# Fitting a minibinder to a bacterial GntR family regulator

The binder covers a largely helical patch on its target, a bacterial GntR family transcriptional regulator. One helix presents isoleucine, threonine and phenylalanine among positively charged side chains, while the loop leading into it and the start of a neighbouring helix complete the surface.

Target sequence: MHSGLNLAKADPRPIYLQIIEQVRQRIALGDWPAGFGLPSIRELSAELRVSVITVKRAYFELEREGVIVTRHGIGSVVAEVPDLQDRLFEAQLQPLLETLADLAVRHQLPIEALRARLAEAIRRAEDCS

Starting minibinder, 63 residues: SRRRRRRRVMERLFSNPDDADEVERLLDRAIAGDPAAQREAERVFEQNGLSKEELRELMREAA

Modelled complex:
Amino acid sequence: MHSGLNLAKADPRPIYLQIIEQVRQRIALGDWPAGFGLPSIRELSAELRVSVITVKRAYFELEREGVIVTRHGIGSVVAEVPDLQDRLFEAQLQPLLETLADLAVRHQLPIEALRARLAEAIRRAEDCS
Amino acid sequence: SRRRRRRRVMERLFSNPDDADEVERLLDRAIAGDPAAQREAERVFEQNGLSKEELRELMREAA
Repeated sequence: MHSGLNLAKADPRPIYLQIIEQVRQRIALGDWPAGFGLPSIRELSAELRVSVITVKRAYFELEREGVIVTRHGIGSVVAEVPDLQDRLFEAQLQPLLETLADLAVRHQLPIEALRARLAEAIRRAEDCS
Repeated sequence: SRRRRRRRVMERLFSNPDDADEVERLLDRAIAGDPAAQREAERVFEQNGLSKEELRELMREAA
């Protein structure tokens, strides 16, 4: 039983939010394509050592957002929406861009300097992958 | 009543009514003194962003 989800003790967020974010991340990265079967609530509860109630809450929220759907007798699967992966990626990216833009404006950082710093950060991330 | 207030708190925290029902039944067992229910209630509240102090307050109000 492998979800690949990893709850961090250092993360101050409630565990149900960590589960939601990690499921969204798996989908955004393409690890969990449309129609992919999620672990059952009991399987994930056992794997992560998290209360069944907490996993149910996370799955309910994901379904309410249209990220997963529950099929009777089968369990929960990634919603079969053509652009779901891209939408989840953009939803993760947009607030980061807004934070970066706000910092750049407040510190009067020219766009050229920002681009150079971003290029270096990307290069470092590629080296660590 | 206090039970209605407790229910409204549970529904705010656990937007699925079935989960709110489940947590209320868990709290009822914990208030009745079931040690396993007390441990599970603490675990559930912690995992969903509520403190042990908030749990004690809810249990005290029901007594």

All structures and binding effects described here are computed, and none has been checked by experiment. Each candidate makes one substitution in the baseline, meaning the best binder design so far.

## Candidate 1: Asn48 to Gln

Changing binder Asn48 to Gln makes the modelled interface deteriorate. The asparagine, in helix 3, lies against target Tyr16 and Arg57 and hydrogen bonds to Thr54 and Arg57. Glutamine carries the same amide one methylene farther out, which may spoil that geometry, but the binder can no longer be placed reliably, so its new contacts are unknown. The starting design remains the baseline.

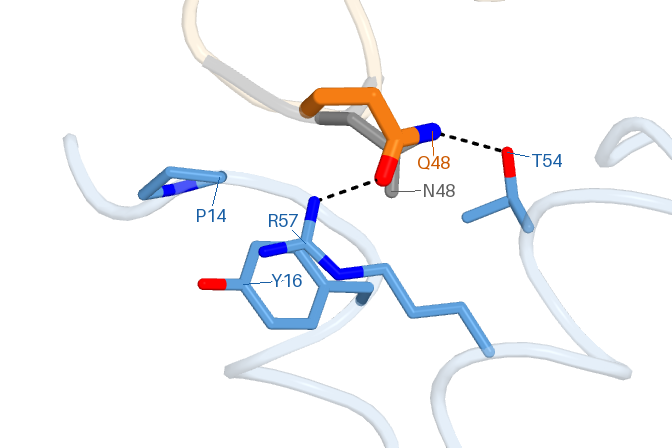
Binder Asn48 to Gln, with the old side chain in gray, the new one in orange, and target Pro14, Tyr16, Thr54 and Arg57 in blue. Each close-up shows one of several predicted models, with close polar atoms joined by dashes; the description keeps to bonds found in a majority of the models.

## Candidate 2: Glu61 to Asp

With binder Glu61 changed to Asp, the modelled interface is essentially unchanged. Neither side chain makes a lasting contact with the target from this position in helix 4, and the negative charge is preserved, so there is little reason to expect an effect. The baseline keeps its glutamate.

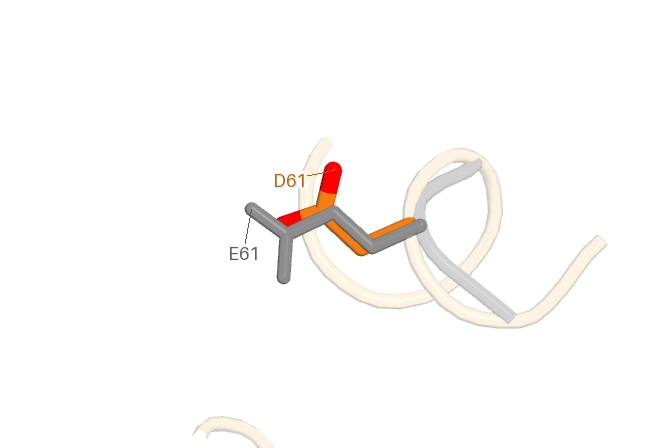
Binder Glu61 to Asp, with no target residue near enough to be drawn.

## Candidate 3: Glu40 to Lys

The modelled interface deteriorates when binder Glu40 becomes Lys. The glutamate, in helix 3, hydrogen bonds to Ser51 in the target's loop, whereas the lysine variant has no dependable binding arrangement. Lysine is longer, reverses the charge and cannot accept a hydrogen bond, any of which could matter. The substitution is dropped.

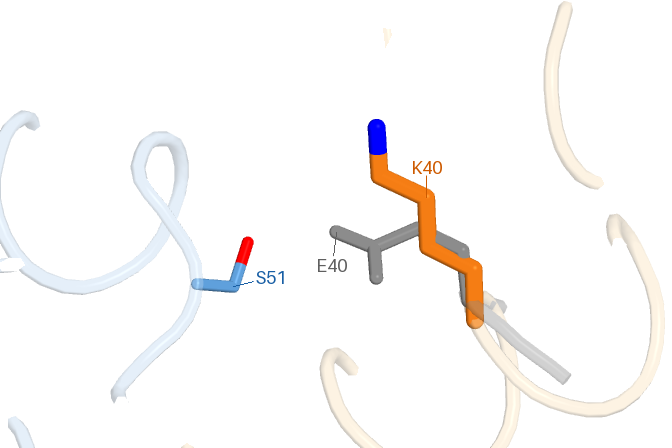
Binder Glu40 to Lys beside target Ser51.

## Candidate 4: Glu40 to His

Taking binder Glu40 to His leaves the modelled interface about level with the baseline. Histidine keeps the hydrogen bond to target Ser51, although binder Arg43 loses its bond to the backbone of target Arg49. Set beside the lysine result, this suggests that a suitable hydrogen-bonding partner matters more here than a negative charge. Glu40 stays.

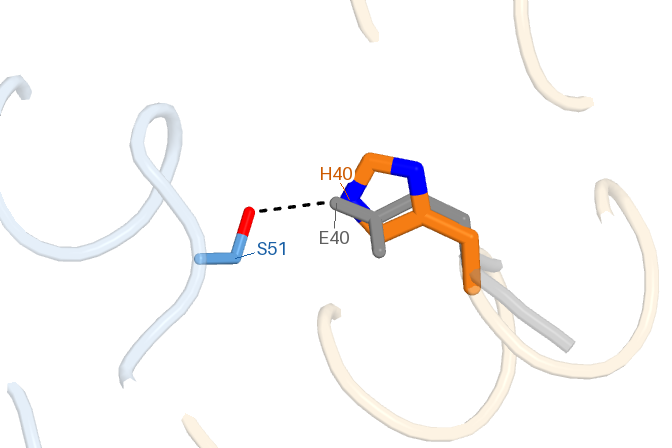
Binder Glu40 to His beside target Ser51.

## Candidate 5: Gln47 to His

When binder Gln47 becomes His, the modelled interface deteriorates sharply. From helix 3, the glutamine makes backbone-to-backbone hydrogen bonds with target Ile15 and Tyr16, nestles against Ile15, Val50 and Thr54, and hydrogen bonds to Thr54 and the Ser51 backbone. With histidine, no convincing complex emerges. A rigid ring probably cannot follow the slender glutamine into this niche, and the baseline stands.

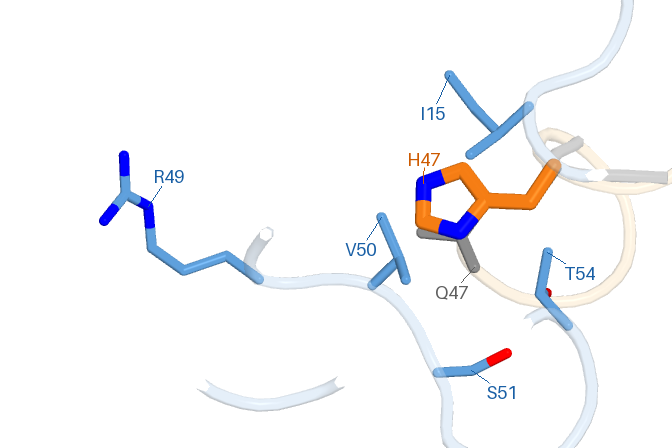
Binder Gln47 to His among target Ile15, Arg49, Val50, Ser51 and Thr54.

## Candidate 6: Leu13 to His

Changing binder Leu13 to His improves the modelled interface. This helix 1 residue hydrogen bonds to target Arg57 through its backbone, both before and after. Elsewhere, binder Phe14 loses its packing against target Ile53, as does binder Asp19 against target Lys56, so the contacts do not explain the gain. The His13 design becomes the baseline.

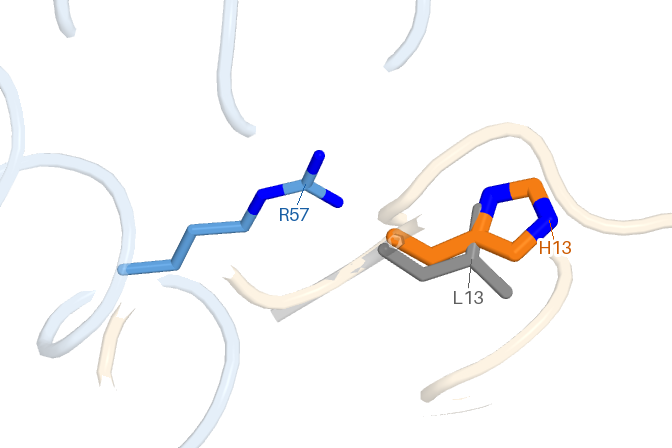
Binder Leu13 to His next to target Arg57.

## Candidate 7: Gly49 to Asn

With binder Gly49 changed to Asn, the modelled interface deteriorates markedly. The glycine, in the loop after helix 3, only grazes target Pro14, while asparagine rests against it. The added contact evidently does not pay. Glycine can adopt backbone angles that strain other residues, and this turn may depend on that freedom. Gly49 is retained.

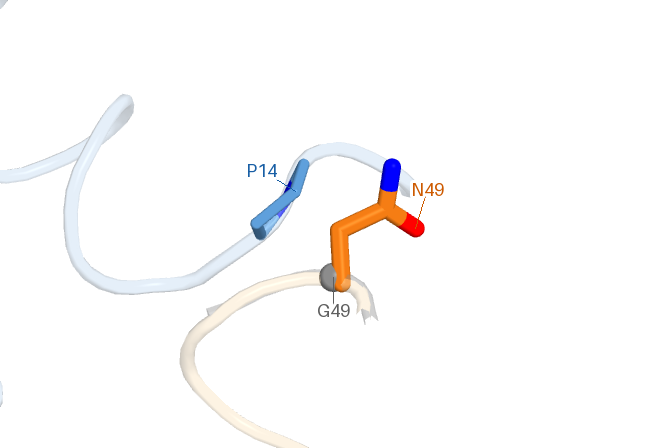
Binder Gly49 to Asn beside target Pro14.

## Candidate 8: Phe14 to Ser

The modelled interface deteriorates greatly on changing binder Phe14 to Ser. From the loop after helix 1, the phenylalanine lies against target Arg57, whose long, charged side chain suits an aromatic neighbour. Serine holds no persistent contact, and the binder settles on the target differently, suggesting that the ring helps set its orientation. The baseline keeps Phe14.

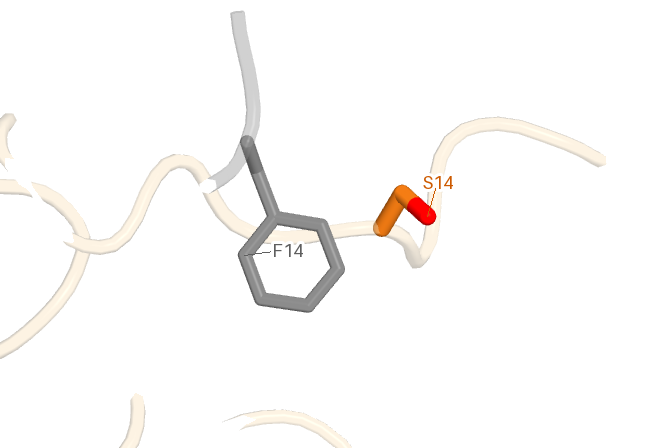
Binder Phe14 to Ser, with the old binder superimposed on the new pose and no target residue close enough to be drawn.

## Candidate 9: Gln47 to Leu

Binder Gln47 to Leu causes a large deterioration in the modelled interface. Leucine could in principle supply nonpolar contact with target Ile15 and Val50, but its side chain cannot reproduce glutamine's hydrogen bonds to Thr54 and the Ser51 backbone. The binder's placement becomes uncertain, as with histidine, so both shape and polarity probably count. This candidate is set aside.

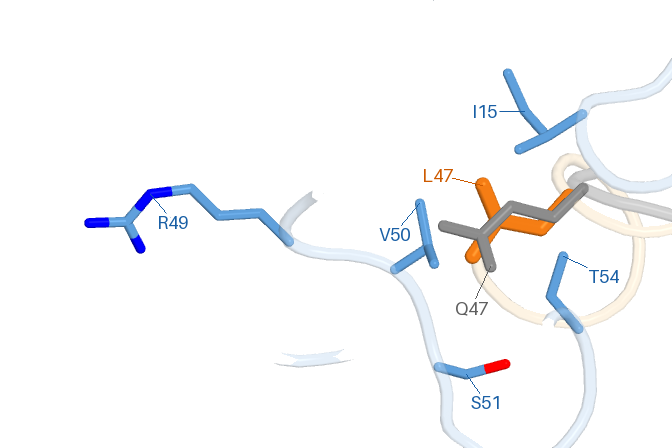
Binder Gln47 to Leu among target Ile15, Arg49, Val50, Ser51 and Thr54.

## Candidate 10: Asn48 to Gln

Binder Asn48 to Gln, now made on the His13 baseline, makes the modelled interface deteriorate severely. Glutamine still hydrogen bonds to target Thr54 and Arg57, but loses the packing against Tyr16 and Arg57 and the bond from its own backbone to Arg57. Binder Phe14 also trades target Arg57 for Ile53, and binder Asp19 regains its packing against target Lys56. The longer side chain seems to keep its polar partners at the cost of a close fit, and Asn48 stays.

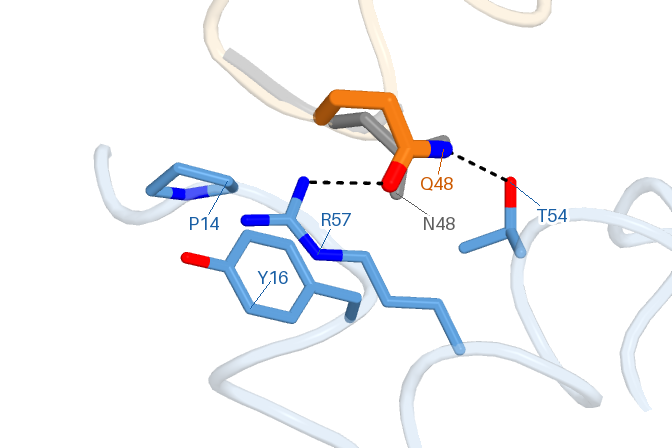
Binder Asn48 to Gln with target Pro14, Tyr16, Thr54 and Arg57.

## Candidate 11: Gln47 to Glu

When binder Gln47 becomes Glu, the modelled interface improves. Glutamate has nearly the same shape and preserves all of glutamine's contacts with target Ile15, Tyr16, Val50, Ser51 and Thr54. The contacts alone therefore give no reason for the gain, though a carboxylate may accept hydrogen bonds more strongly and complement the positive charges on this face. Glu47 joins His13 in the baseline.

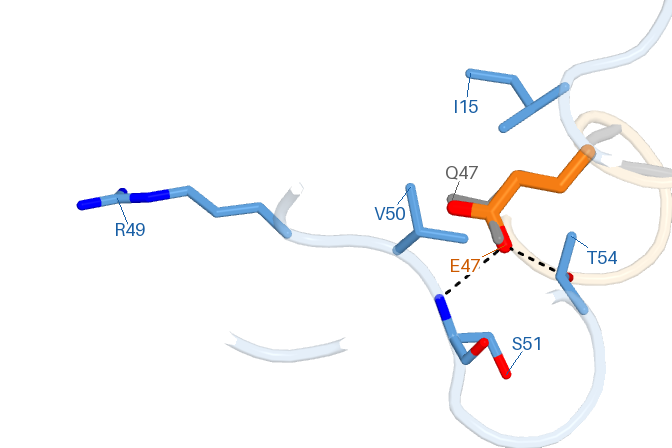
Binder Gln47 to Glu among target Ile15, Arg49, Val50, Ser51 and Thr54.

## Candidate 12: Asn16 to Tyr

Changing binder Asn16 to Tyr makes the modelled interface deteriorate substantially. Either side chain at this loop position touches target Phe60, but the neighbours rearrange. Binder Ser15 gains contact with Phe60 and gives up hydrogen bonds to target Glu61 and Arg64, while binder Phe14 comes away from target Arg57. The bulky ring probably displaces the loop, and the substitution is not kept.

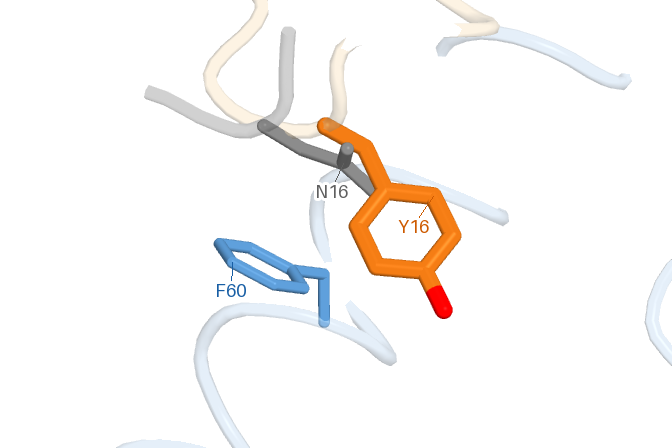
Binder Asn16 to Tyr beside target Phe60.

## Candidate 13: Val23 to Ile

The modelled interface deteriorates with binder Val23 changed to Ile. Both residues meet target Ile53 from helix 2, but target Ser51 loses its hydrogen bond to binder Glu40 and gains one to binder Glu47. The extra carbon may crowd an already filled space and nudge helix 3. Val23 remains in the baseline.

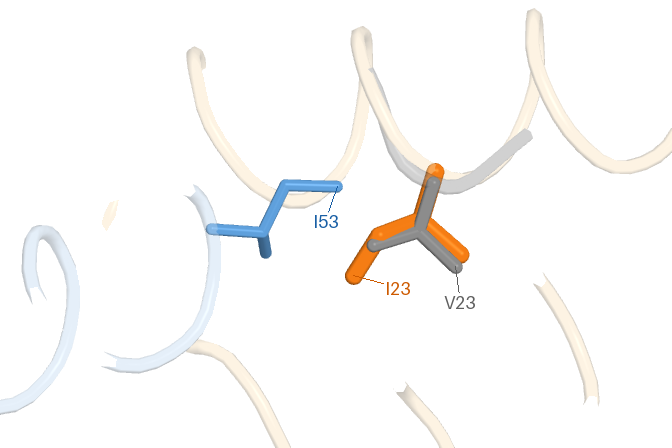
Binder Val23 to Ile next to target Ile53.

## Candidate 14: Asp19 to Leu

With binder Asp19 changed to Leu, the modelled interface improves. The aspartate, in helix 2, forms a salt bridge with target Lys56, whereas leucine fits against Ile53, Lys56 and Arg57. Binder Glu22 keeps its own salt bridge to Lys56 and shifts its packing there from Ile53, while binder Ser15 loses its hydrogen bond to target Glu61.

Lysine and arginine have long hydrocarbon stems, and covering these along with Ile53 plausibly outweighs a second salt bridge to the same lysine. Leu19 is carried forward.

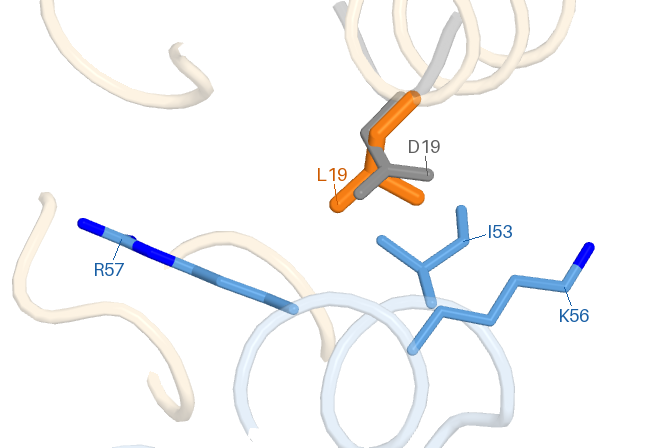
Binder Asp19 to Leu with target Ile53, Lys56 and Arg57.

## Candidate 15: Gly49 to Glu

Taking binder Gly49 to Glu makes the modelled interface deteriorate. Glutamate turns a glancing contact with target Pro14 into a fuller one and adds a hydrogen bond to target Tyr16. As with asparagine, extra contacts accompany a poorer result, which again may reflect a turn that prefers glycine. The baseline is unchanged.

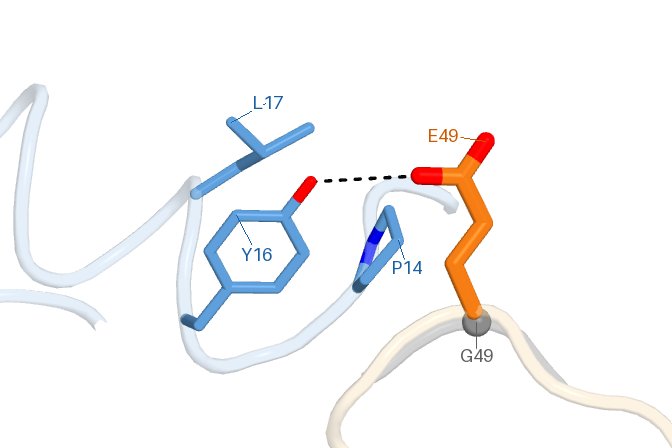
Binder Gly49 to Glu near target Pro14, Tyr16 and Leu17.

## Candidate 16: Asn48 to Tyr

When binder Asn48 becomes Tyr, the modelled interface deteriorates steeply. Tyrosine spreads across target Tyr16, Ile53, Thr54 and Arg57 and bonds to the Ile53 backbone, but forfeits asparagine's hydrogen bonds to Thr54 and Arg57. Binder Glu47 loses its backbone bond to target Tyr16, binder Phe14 leaves target Arg57, and binder Ser15 exchanges target Arg64 for Glu61. The ring appears too large to fit without disturbing its surroundings, so Asn48 is kept.

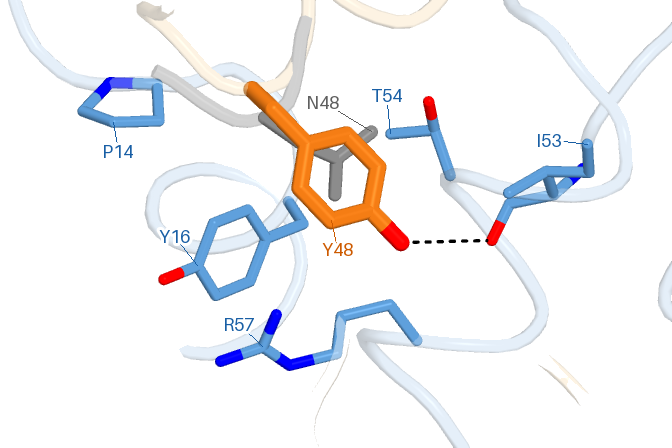
Binder Asn48 to Tyr among target Pro14, Tyr16, Ile53, Thr54 and Arg57.

## The final design and what the target favors

The best design is candidate 14, which combines Leu13 to His, Gln47 to Glu and Asp19 to Leu. Its modelled interface is greatly improved over the start and is predicted with confidence.

Final sequence: SRRRRRRRVMERHFSNPDLADEVERLLDRAIAGDPAAQREAERVFEENGLSKEELRELMREAA

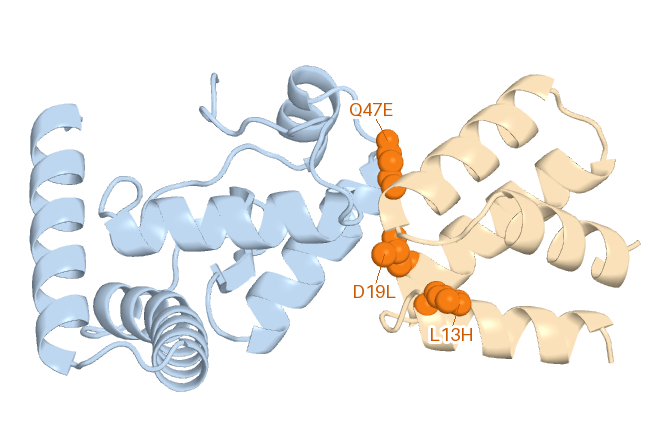
The whole final complex, with the target in pale blue, the binder in pale orange and the side chains that differ from the start as orange spheres.

The predictions favor a closely fitted polar centre on binder helix 3. Position 47 does best with glutamate, followed by glutamine, reaching target Thr54 and the Ser51 backbone while its own backbone pairs with Ile15 and Tyr16. Position 48 prefers the short amide of asparagine for target Thr54 and Arg57. Position 40 accepts glutamate or histidine as a partner for target Ser51, and the turn at 49 does best with glycine.

Beside this centre, the models favor nonpolar cover for target Ile53 and the stems of Lys56 and Arg57, supplied by binder Phe14, Leu19, Val23 and Val44, with Glu22 answering the lysine's charge. Histidine is preferred to leucine at binder position 13, for no evident reason.

The changes predicted to do harm are histidine or leucine at binder position 47, serine at 14, lysine at 40, and the larger side chains tried at 16, 23, 48 and 49. On this surface, the models reward a side chain that fits the available space more than one that simply touches more of the target.